How does a protein grip a surface where carboxylates, well content in water, lie right beside greasy side chains and the backbone of a β-strand? Any polar group it covers gives up water and needs a new partner, while the nonpolar patches call for a matching shape. That is the problem posed by this site on a HicB-like antitoxin domain-containing protein from Pseudomonadota.

The target sequence is: MLRYPVVLTPDDDGSLLVTCPDLPEVTSFGDDEAEALIHGADAVATALKGRITARQPIPEPSPITDRSVALSSLIALKLELYRAMAETNVRKADLVRRLQVHPPQVDRLLDLDHDSRLDQLEAALTACGREIVVATRAA

The starting design, a minibinder of 71 residues, is: RKYRFRIDVPAPNEEEYEELFRALKKVAREEKGKKDAVTMVFSPDRDGGYRLSVFVSSEDLARKLRKVLEQ

Co-folded model of the target and the binder:
């Protein structure tokens, strides 16, 4: 599970503004803390999607000292694929050739909203010289 | 939540972004139902300006927000 810290700031109209120190483009709000955190998670995911589309770096989360929002492990793996492609200068067209798939299949691997299969993500990461290591810990 | 509707608004500077954000936030808070979702993302644009992207879950709310932008 991937978490980014968020800041909730009371606004003059009684709402809570949501910002993310690592993702300055995140600007959202909620009528209470629960709604603000839900909208914040959506905004963080949306900002990360925008970074992928714009070929921009994905910042590592800053240390969490208060509130945070969670992103799925599936999203975390897709972000790792995106980073691995940048590190190794592997482009979408290279994955099309190396994995012998069609371009939309590669697009879906980098689509944070698509429910991609783990074996497909693993194959793409392997093509970039990456290995998935699985660990869990007590919550 | 699936955001089915998207509105993209250019904002040439931070001052215009803030004006747009406040106007859209006011209308969104006034008009959204309990099932509606709205989020806004503020991004630098390729041409040196900014882009405000508004994601909404309902067509009705999206239409109301578009009216704010058209004056």
């Amino acid at each position: 599970m991937l978490r980014y810290p968020v800041v909730l700031t009371p606004d003059d109209d009684g709402s809570l503004l949501v910002t993310c120190p690592d993702l300055p483009e995140v600007t959202s709000f909620g009528d209470d803390e629960a709604e603000a955190l839900i909208h914040g998670a959506d905004a963080v995911a949306t900002a990360l999607k925008g970074r992928i589309t714009a070929r921009q770096p994905i910042p590592e989360p800053s240390p969490i000292t208060d509130r945070s929002v969670a992103l799925s492990s599936l999203i975390a793996l897709k972000l790792e694929l995106y980073r691995a492609m940048a590190e190794t200068n592997v482009r979408k067209a290279d994955l099309v050739r190396r994995l012998q798939v069609h371009p939309p299949q590669v697009d879906r691997l980098l689509d944070l909203d698509h429910d991609s299969r783990l074996d497909q993500l693993e194959a793409a990461l392997t093509a970039c010289g990456r290995e998935i290591v699985v660990a869990t810990r007590a919550a | 939540r699936k955001y089915r509707f998207r509105i993209d608004v250019p904002a040439p500077n931070e001052e215009e972004y803030e004006e747009l954000f406040r106007a859209l936030k006011k209308v969104a808070r006034e008009e959204k139902g309990k099932k509606d979702a709205v989020t806004m993302v503020f991004s630098p644009d390729r041409d040196g300006g900014y882009r405000l992207s508004v994601f909404v879950s309902s067509e009705d709310l999206a239409r109301k927000l578009r009216k704010v932008l058209e004056q």

All structures and effects on binding here are a prediction model's plausible guesses, and none has been measured. At the start, the binder's first helix lies across target L17, T27 and F29 and reaches the acidic D11, D13 and D31. Its second strand meets target E25 and the helix carrying T46. Each mutant is made from the best design so far, the current lead, and compared with it.

What happens when the starting binder takes Y3V+K25Q+F55A? It ranks far lower. Before the edits, binder Y3 hydrogen-bonds to target D42 from a loop, and binder F55 on the third strand rests on target T46. Binder K25, in the first helix, forms salt bridges with target D11 and D13, hydrogen-bonds to S15 and lies against L17 and F29. The mutant cannot be placed reliably, so its contacts are unknown. Losing a charge and two rings is a plausible cause, but their shares cannot be separated.

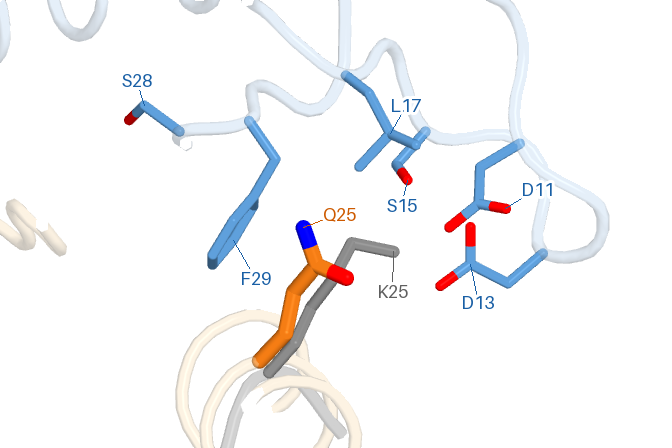
K25Q is laid onto the earlier design's pose, with the old side chain gray, the new one orange and target residues including D11, D13, S15 and F29 blue. Each close-up shows one of several predicted models, with close polar atoms joined by dashes; the text goes by what most predictions agree on, which may be fewer bonds.

How does A28G+V38A+M40K fare? The calculation disfavors it. Binder A28 in the first helix and V38 and M40 in the second strand only graze the target, around F29, and this mutant also has no dependable placement. Such light contacts explain little, although glycine in a helix and alanine in a strand may loosen the binder's own fold.

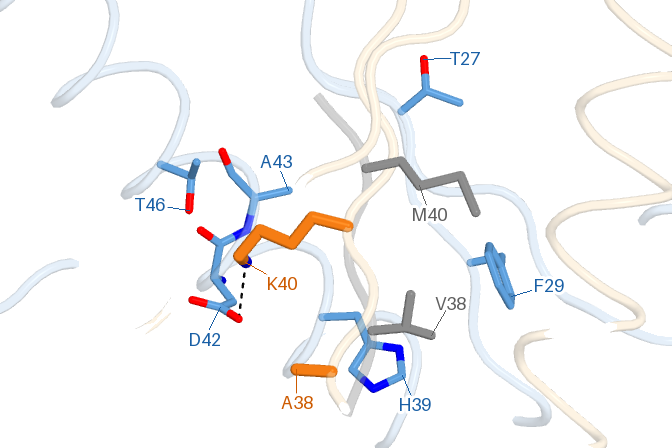
M40K and V38A are shown with target T27, F29, H39 and D42.

And if position 28 alone changes, as A28I? This is a better predicted binder, and it becomes the current lead. Where alanine hardly reaches target F29, isoleucine settles against the ring, and covering that nonpolar surface probably accounts for the gain. Elsewhere binder T39 comes to rest on target T46, while some contacts lapse, including a salt bridge from binder K32 to target E35.

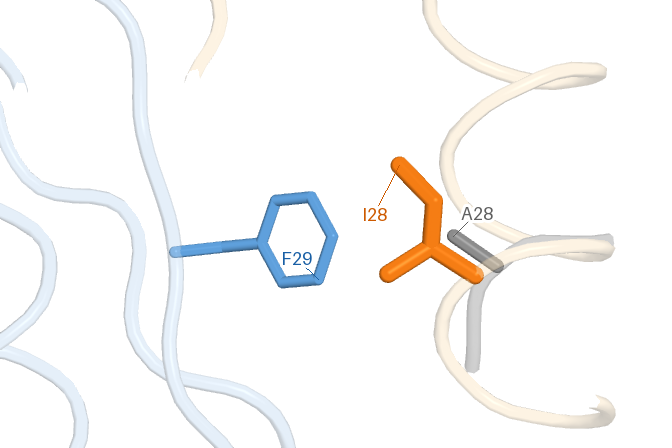
A28I is shown beside target F29.

What does one more carbon do in the second strand, with V41L? It is predicted to improve binding, and the current lead now carries A28I+V41L. Valine and leucine touch the same target residues, E25, T46 and A47, so no new partner explains the result. Leucine reaches farther and may simply fill that space more snugly.

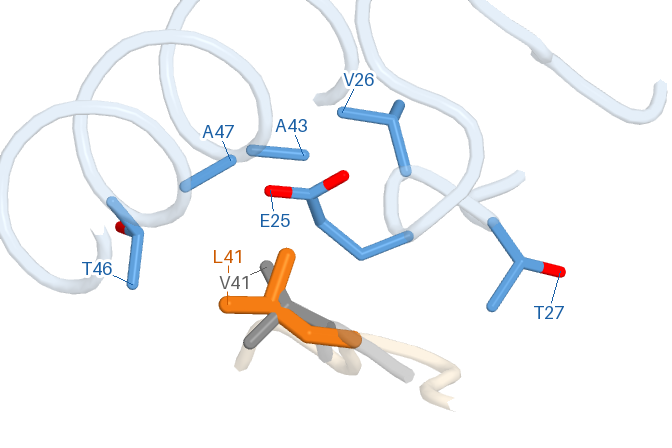
V41L is shown among target E25, V26, T46 and A47.

Where does Y3L+R29M+L41F land? It ranks far lower than the current lead. Binder L3 still touches target D42 but loses the hydrogen bond. In the binder's first helix, M29 stays on target F29 but gives up arginine's salt bridges to D13 and D31 and its hydrogen bond to the D13 backbone. Binder F41 keeps target E25 and T46 and loses A47. Other contacts shift too, and this mutant cannot say which edit costs most.

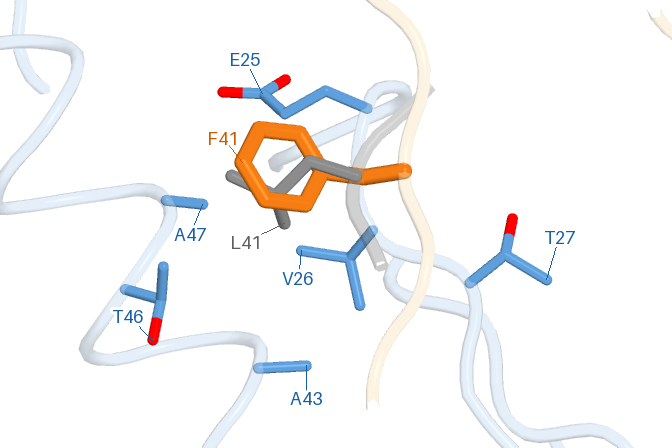
L41F is shown with target E25, T46 and A47.

What comes of F21L, an aliphatic side chain for an aromatic one in the first helix? The mutant is inferior by the score. Binder F21 spans target L17 and T27, whereas leucine merely brushes T27, and binder F42 also slips off that threonine. Leucine seems to lack the reach and flat face to cover this patch.

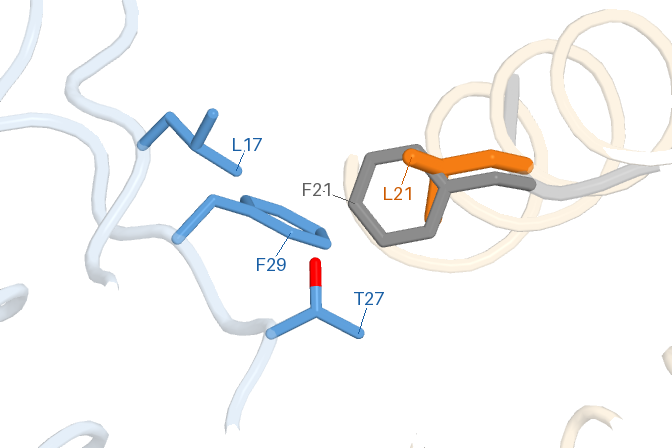
F21L is shown opposite target L17, T27 and F29.

What about a charge at the same place, F21R? This too is a poorer predicted binder. Arginine finds a salt bridge with target D11 but abandons L17 and T27. An ion pair competes with water, and in this design it apparently does not repay the lost packing.

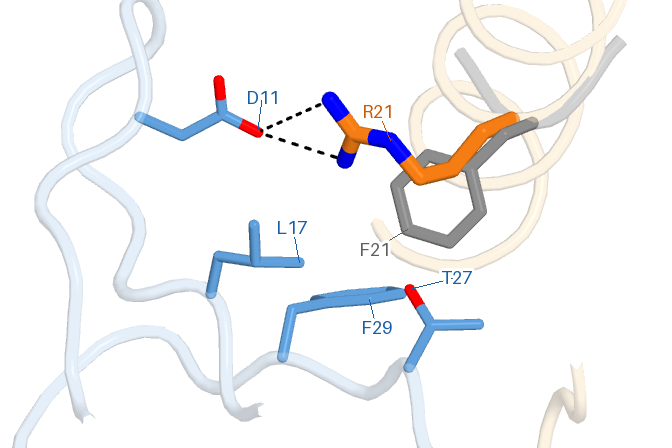
F21R is shown with target D11, L17, T27 and F29.

Suppose the charge goes into a binder loop instead, as A37K? The ranking is essentially unchanged, and the current lead stays. Alanine has no lasting contact, while lysine forms a salt bridge with target D42. The attraction may be cancelled by the cost of ordering and partly dehydrating a flexible side chain.

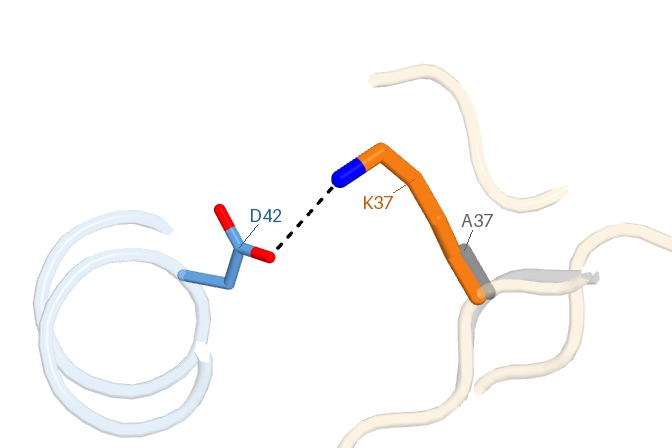
A37K is shown near target D42.

What follows from T39A, in the second strand? It is predicted to impair binding. Threonine sits against target T46, and alanine touches D42 instead. Binder M40 gains packing and a backbone hydrogen bond with target T27, yet that does not rescue the mutant. Threonine's branched side chain may matter both for its fit and for keeping the strand extended.

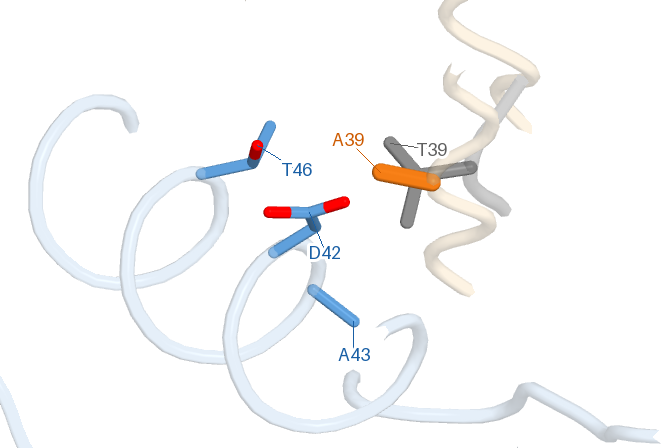
T39A is shown with target D42, A43 and T46.

Back in the helix, how does F21I compare? It ranks lower. Isoleucine leaves target L17 and T27 without finding another steady partner, and binder R29 loses its hold on target F29 and the D13 backbone. Taken with leucine, this suggests that being hydrophobic is not enough at position 21.

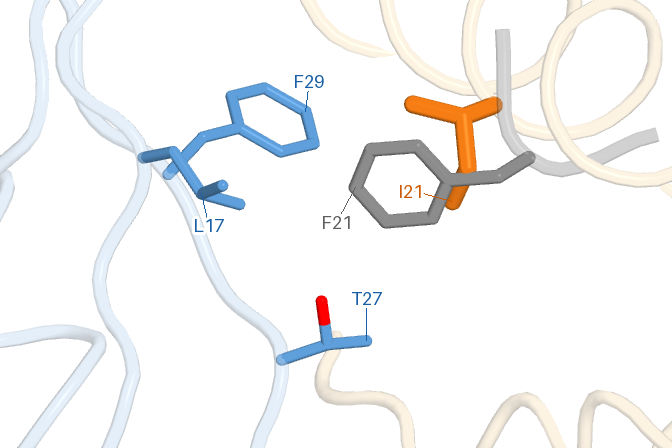
F21I is shown facing target L17, T27 and F29.

How does the calculation judge A37K+F42G+S43F? It favors this mutant, and all three edits join the current lead. In the binder's second strand, G42 loses the old ring's contact with target T27 but preserves the backbone hydrogen bond to E25. Binder F43 lies against target E25, which serine scarcely reaches; even glutamate has methylene groups for a ring to cover. Binder K37 has no steady partner here and makes little difference alone, so the gain probably comes from position 42, position 43 or both.

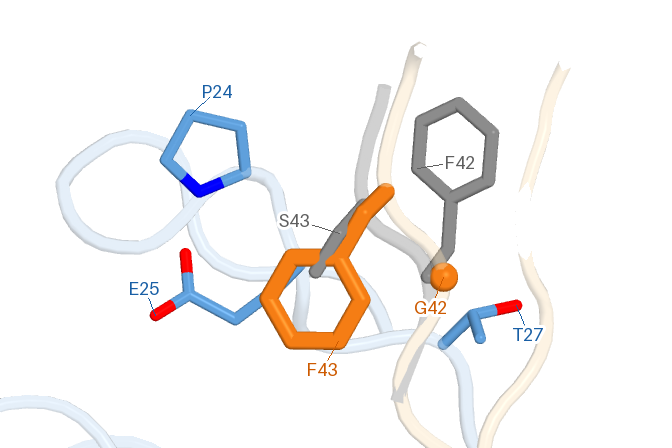
F42G and S43F are shown with target P24, E25 and T27.

What does F21R+R22Q+T39A do to this design? It makes a poorer predicted binder. Binder R21 again trades target L17 and T27 for a salt bridge to D11, and its helix neighbor Q22 hydrogen-bonds to D11 where the old R22 has no regular contact. Binder A39 keeps target T46 and adds A43, while binder M40 moves from target F29 to T27. F21R and T39A are both suspects from their earlier showings, but no edit is isolated here.

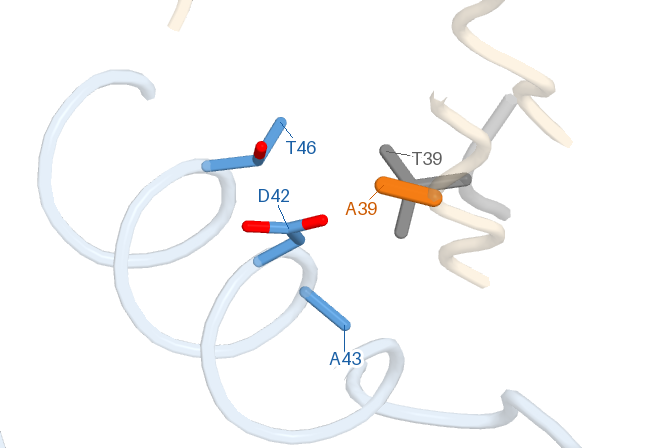
T39A is shown alongside target D42, A43 and T46.

And R1D+Y3L+R22Q, which also alters the binder's N-terminal loop? It is disfavored by the calculation. Binder R1 has a salt bridge with target D42 that aspartate cannot make, and position 3 stays marginal with either side chain. Binder Q22 again hydrogen-bonds to target D11. Making the binder more negative probably suits this acidic surface poorly, though the blame cannot be assigned to one edit.

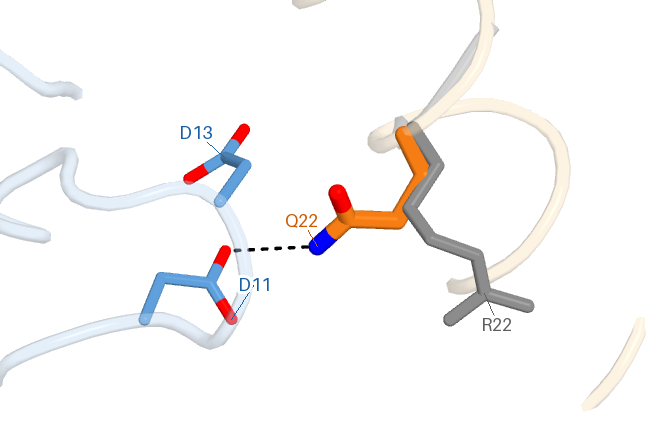
R22Q is shown near target D11 and D13.

What does F21R do by itself on the current lead? This time it ranks about level, and phenylalanine is retained. Arginine makes the same exchange of target L17 and T27 for D11, but now binder R22 touches target D12 and binder K25 forms a salt bridge with it. Those additions may offset the lost packing, so the cost of an edit seems to depend on its background.

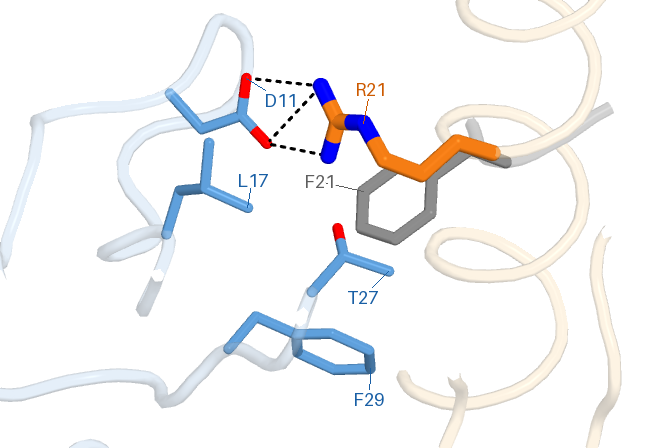
F21R is shown amid target D11, L17, T27 and F29.

How does the first helix respond to K25W? The edit is predicted to impair binding severely. Tryptophan keeps a hydrogen bond to target S15 and lies against S15, F29 and G30, but the salt bridges to D11 and D13 vanish, and binder R29 comes off target F29. Both mutants that neutralize position 25 fall far, which suggests that these aspartates need a cation there.

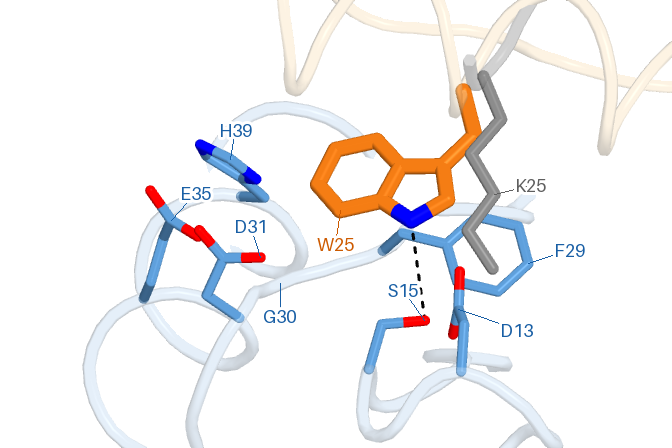
K25W is shown with target D13, S15, F29 and G30.

Where does Y17L+T39V+F55G stand? It is inferior by the score. Binder L17, in the first helix, loses tyrosine's faint touch on target T27, and binder G55 leaves target T46. Binder V39 keeps T46 and adds target A43. The missing ring at 55, or glycine's flexibility within a strand, could be responsible, but the edits are not separated.

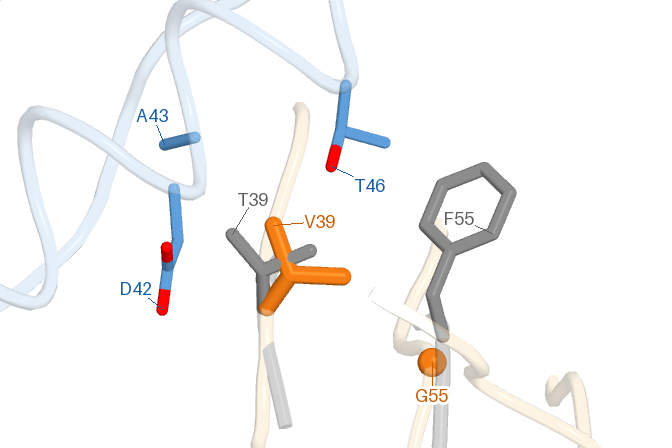
T39V and F55G are shown with target D42, A43 and T46.

What is the effect of L41F alone? The mutant is a far poorer predicted binder. Phenylalanine touches target E25, T46 and A47 just as leucine does, so the contacts do not explain the fall. With leucine above both valine and phenylalanine, the likely reading is a space of limited size and particular shape. This edit may also account for much of the drop with Y3L+R29M+L41F.

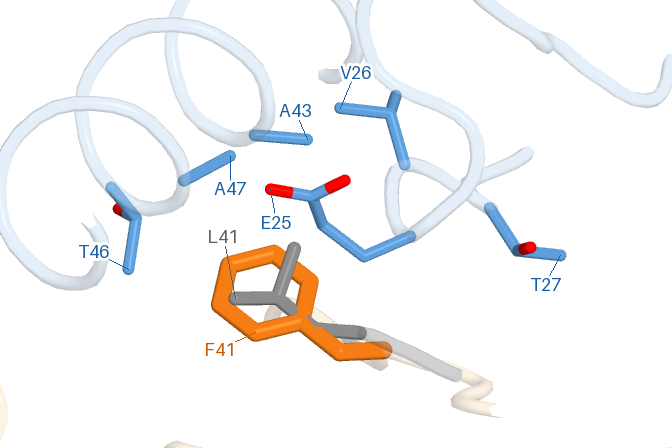
L41F is shown among target E25, V26, T46 and A47.

What comes of Y17L+F21H+F55N? It ranks lower. Binder H21 lies on target T27 and hydrogen-bonds to its side chain and backbone, but lets go of target L17. Binder N55 only skims target T46, and the binder's own L17 makes no lasting contact. The new hydrogen bonds apparently fail to replace the lost aromatic packing, though no single edit can be blamed.

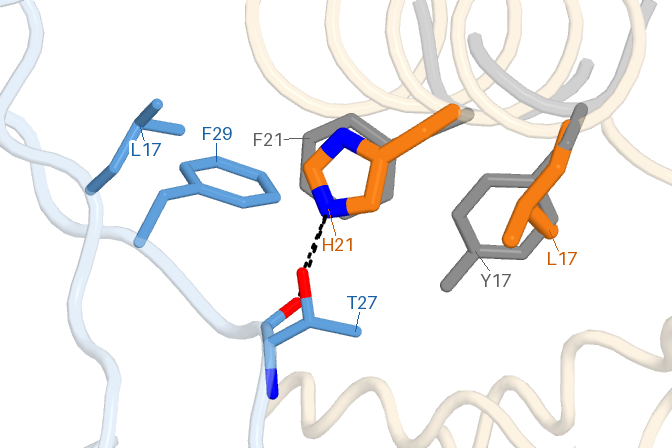
F21H and Y17L are shown with target L17, T27 and F29.

The best design overall carries A28I+A37K+V41L+F42G+S43F and ranks far higher than the start.

Its sequence is: RKYRFRIDVPAPNEEEYEELFRALKKVIREEKGKKDKVTMLGFPDRDGGYRLSVFVSSEDLARKLRKVLEQ

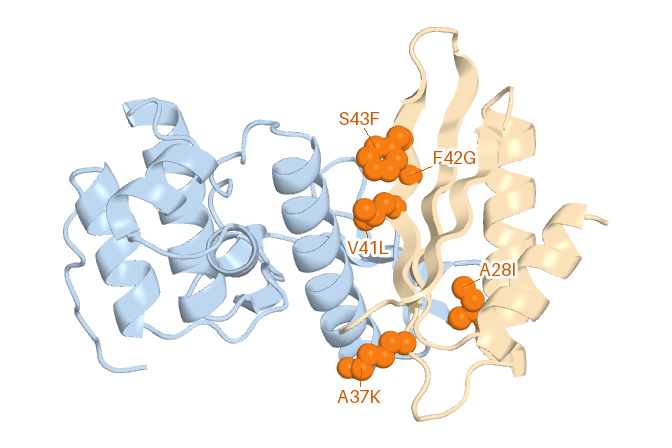
The whole final complex is shown with the target pale blue, the binder pale orange and the side chains that differ from the start as orange spheres.

What, then, does this target want? Along the binder's first helix, the predictions favor cations at 25 and 29, with lysine facing target D11 and D13 and arginine facing D13 and D31. Beside them they favor isoleucine at 28 on target F29 and phenylalanine at 21 across target L17 and T27, which arginine matches in only one background.

Along the second strand they favor threonine at 39 on target T46, leucine at 41 among target E25, T46 and A47, and the binder pair G42 and F43, which hold target E25 by a backbone hydrogen bond and by packing. Binder R1 on target D42 and binder F55 on target T46 look worth keeping, though, like binder R29, they change only alongside other edits. The predictions argue against neutralizing 25, putting phenylalanine at 41, trimming 39 to alanine or using leucine or isoleucine at 21, and against counting on an extra salt bridge or hydrogen bond to pay for lost fit.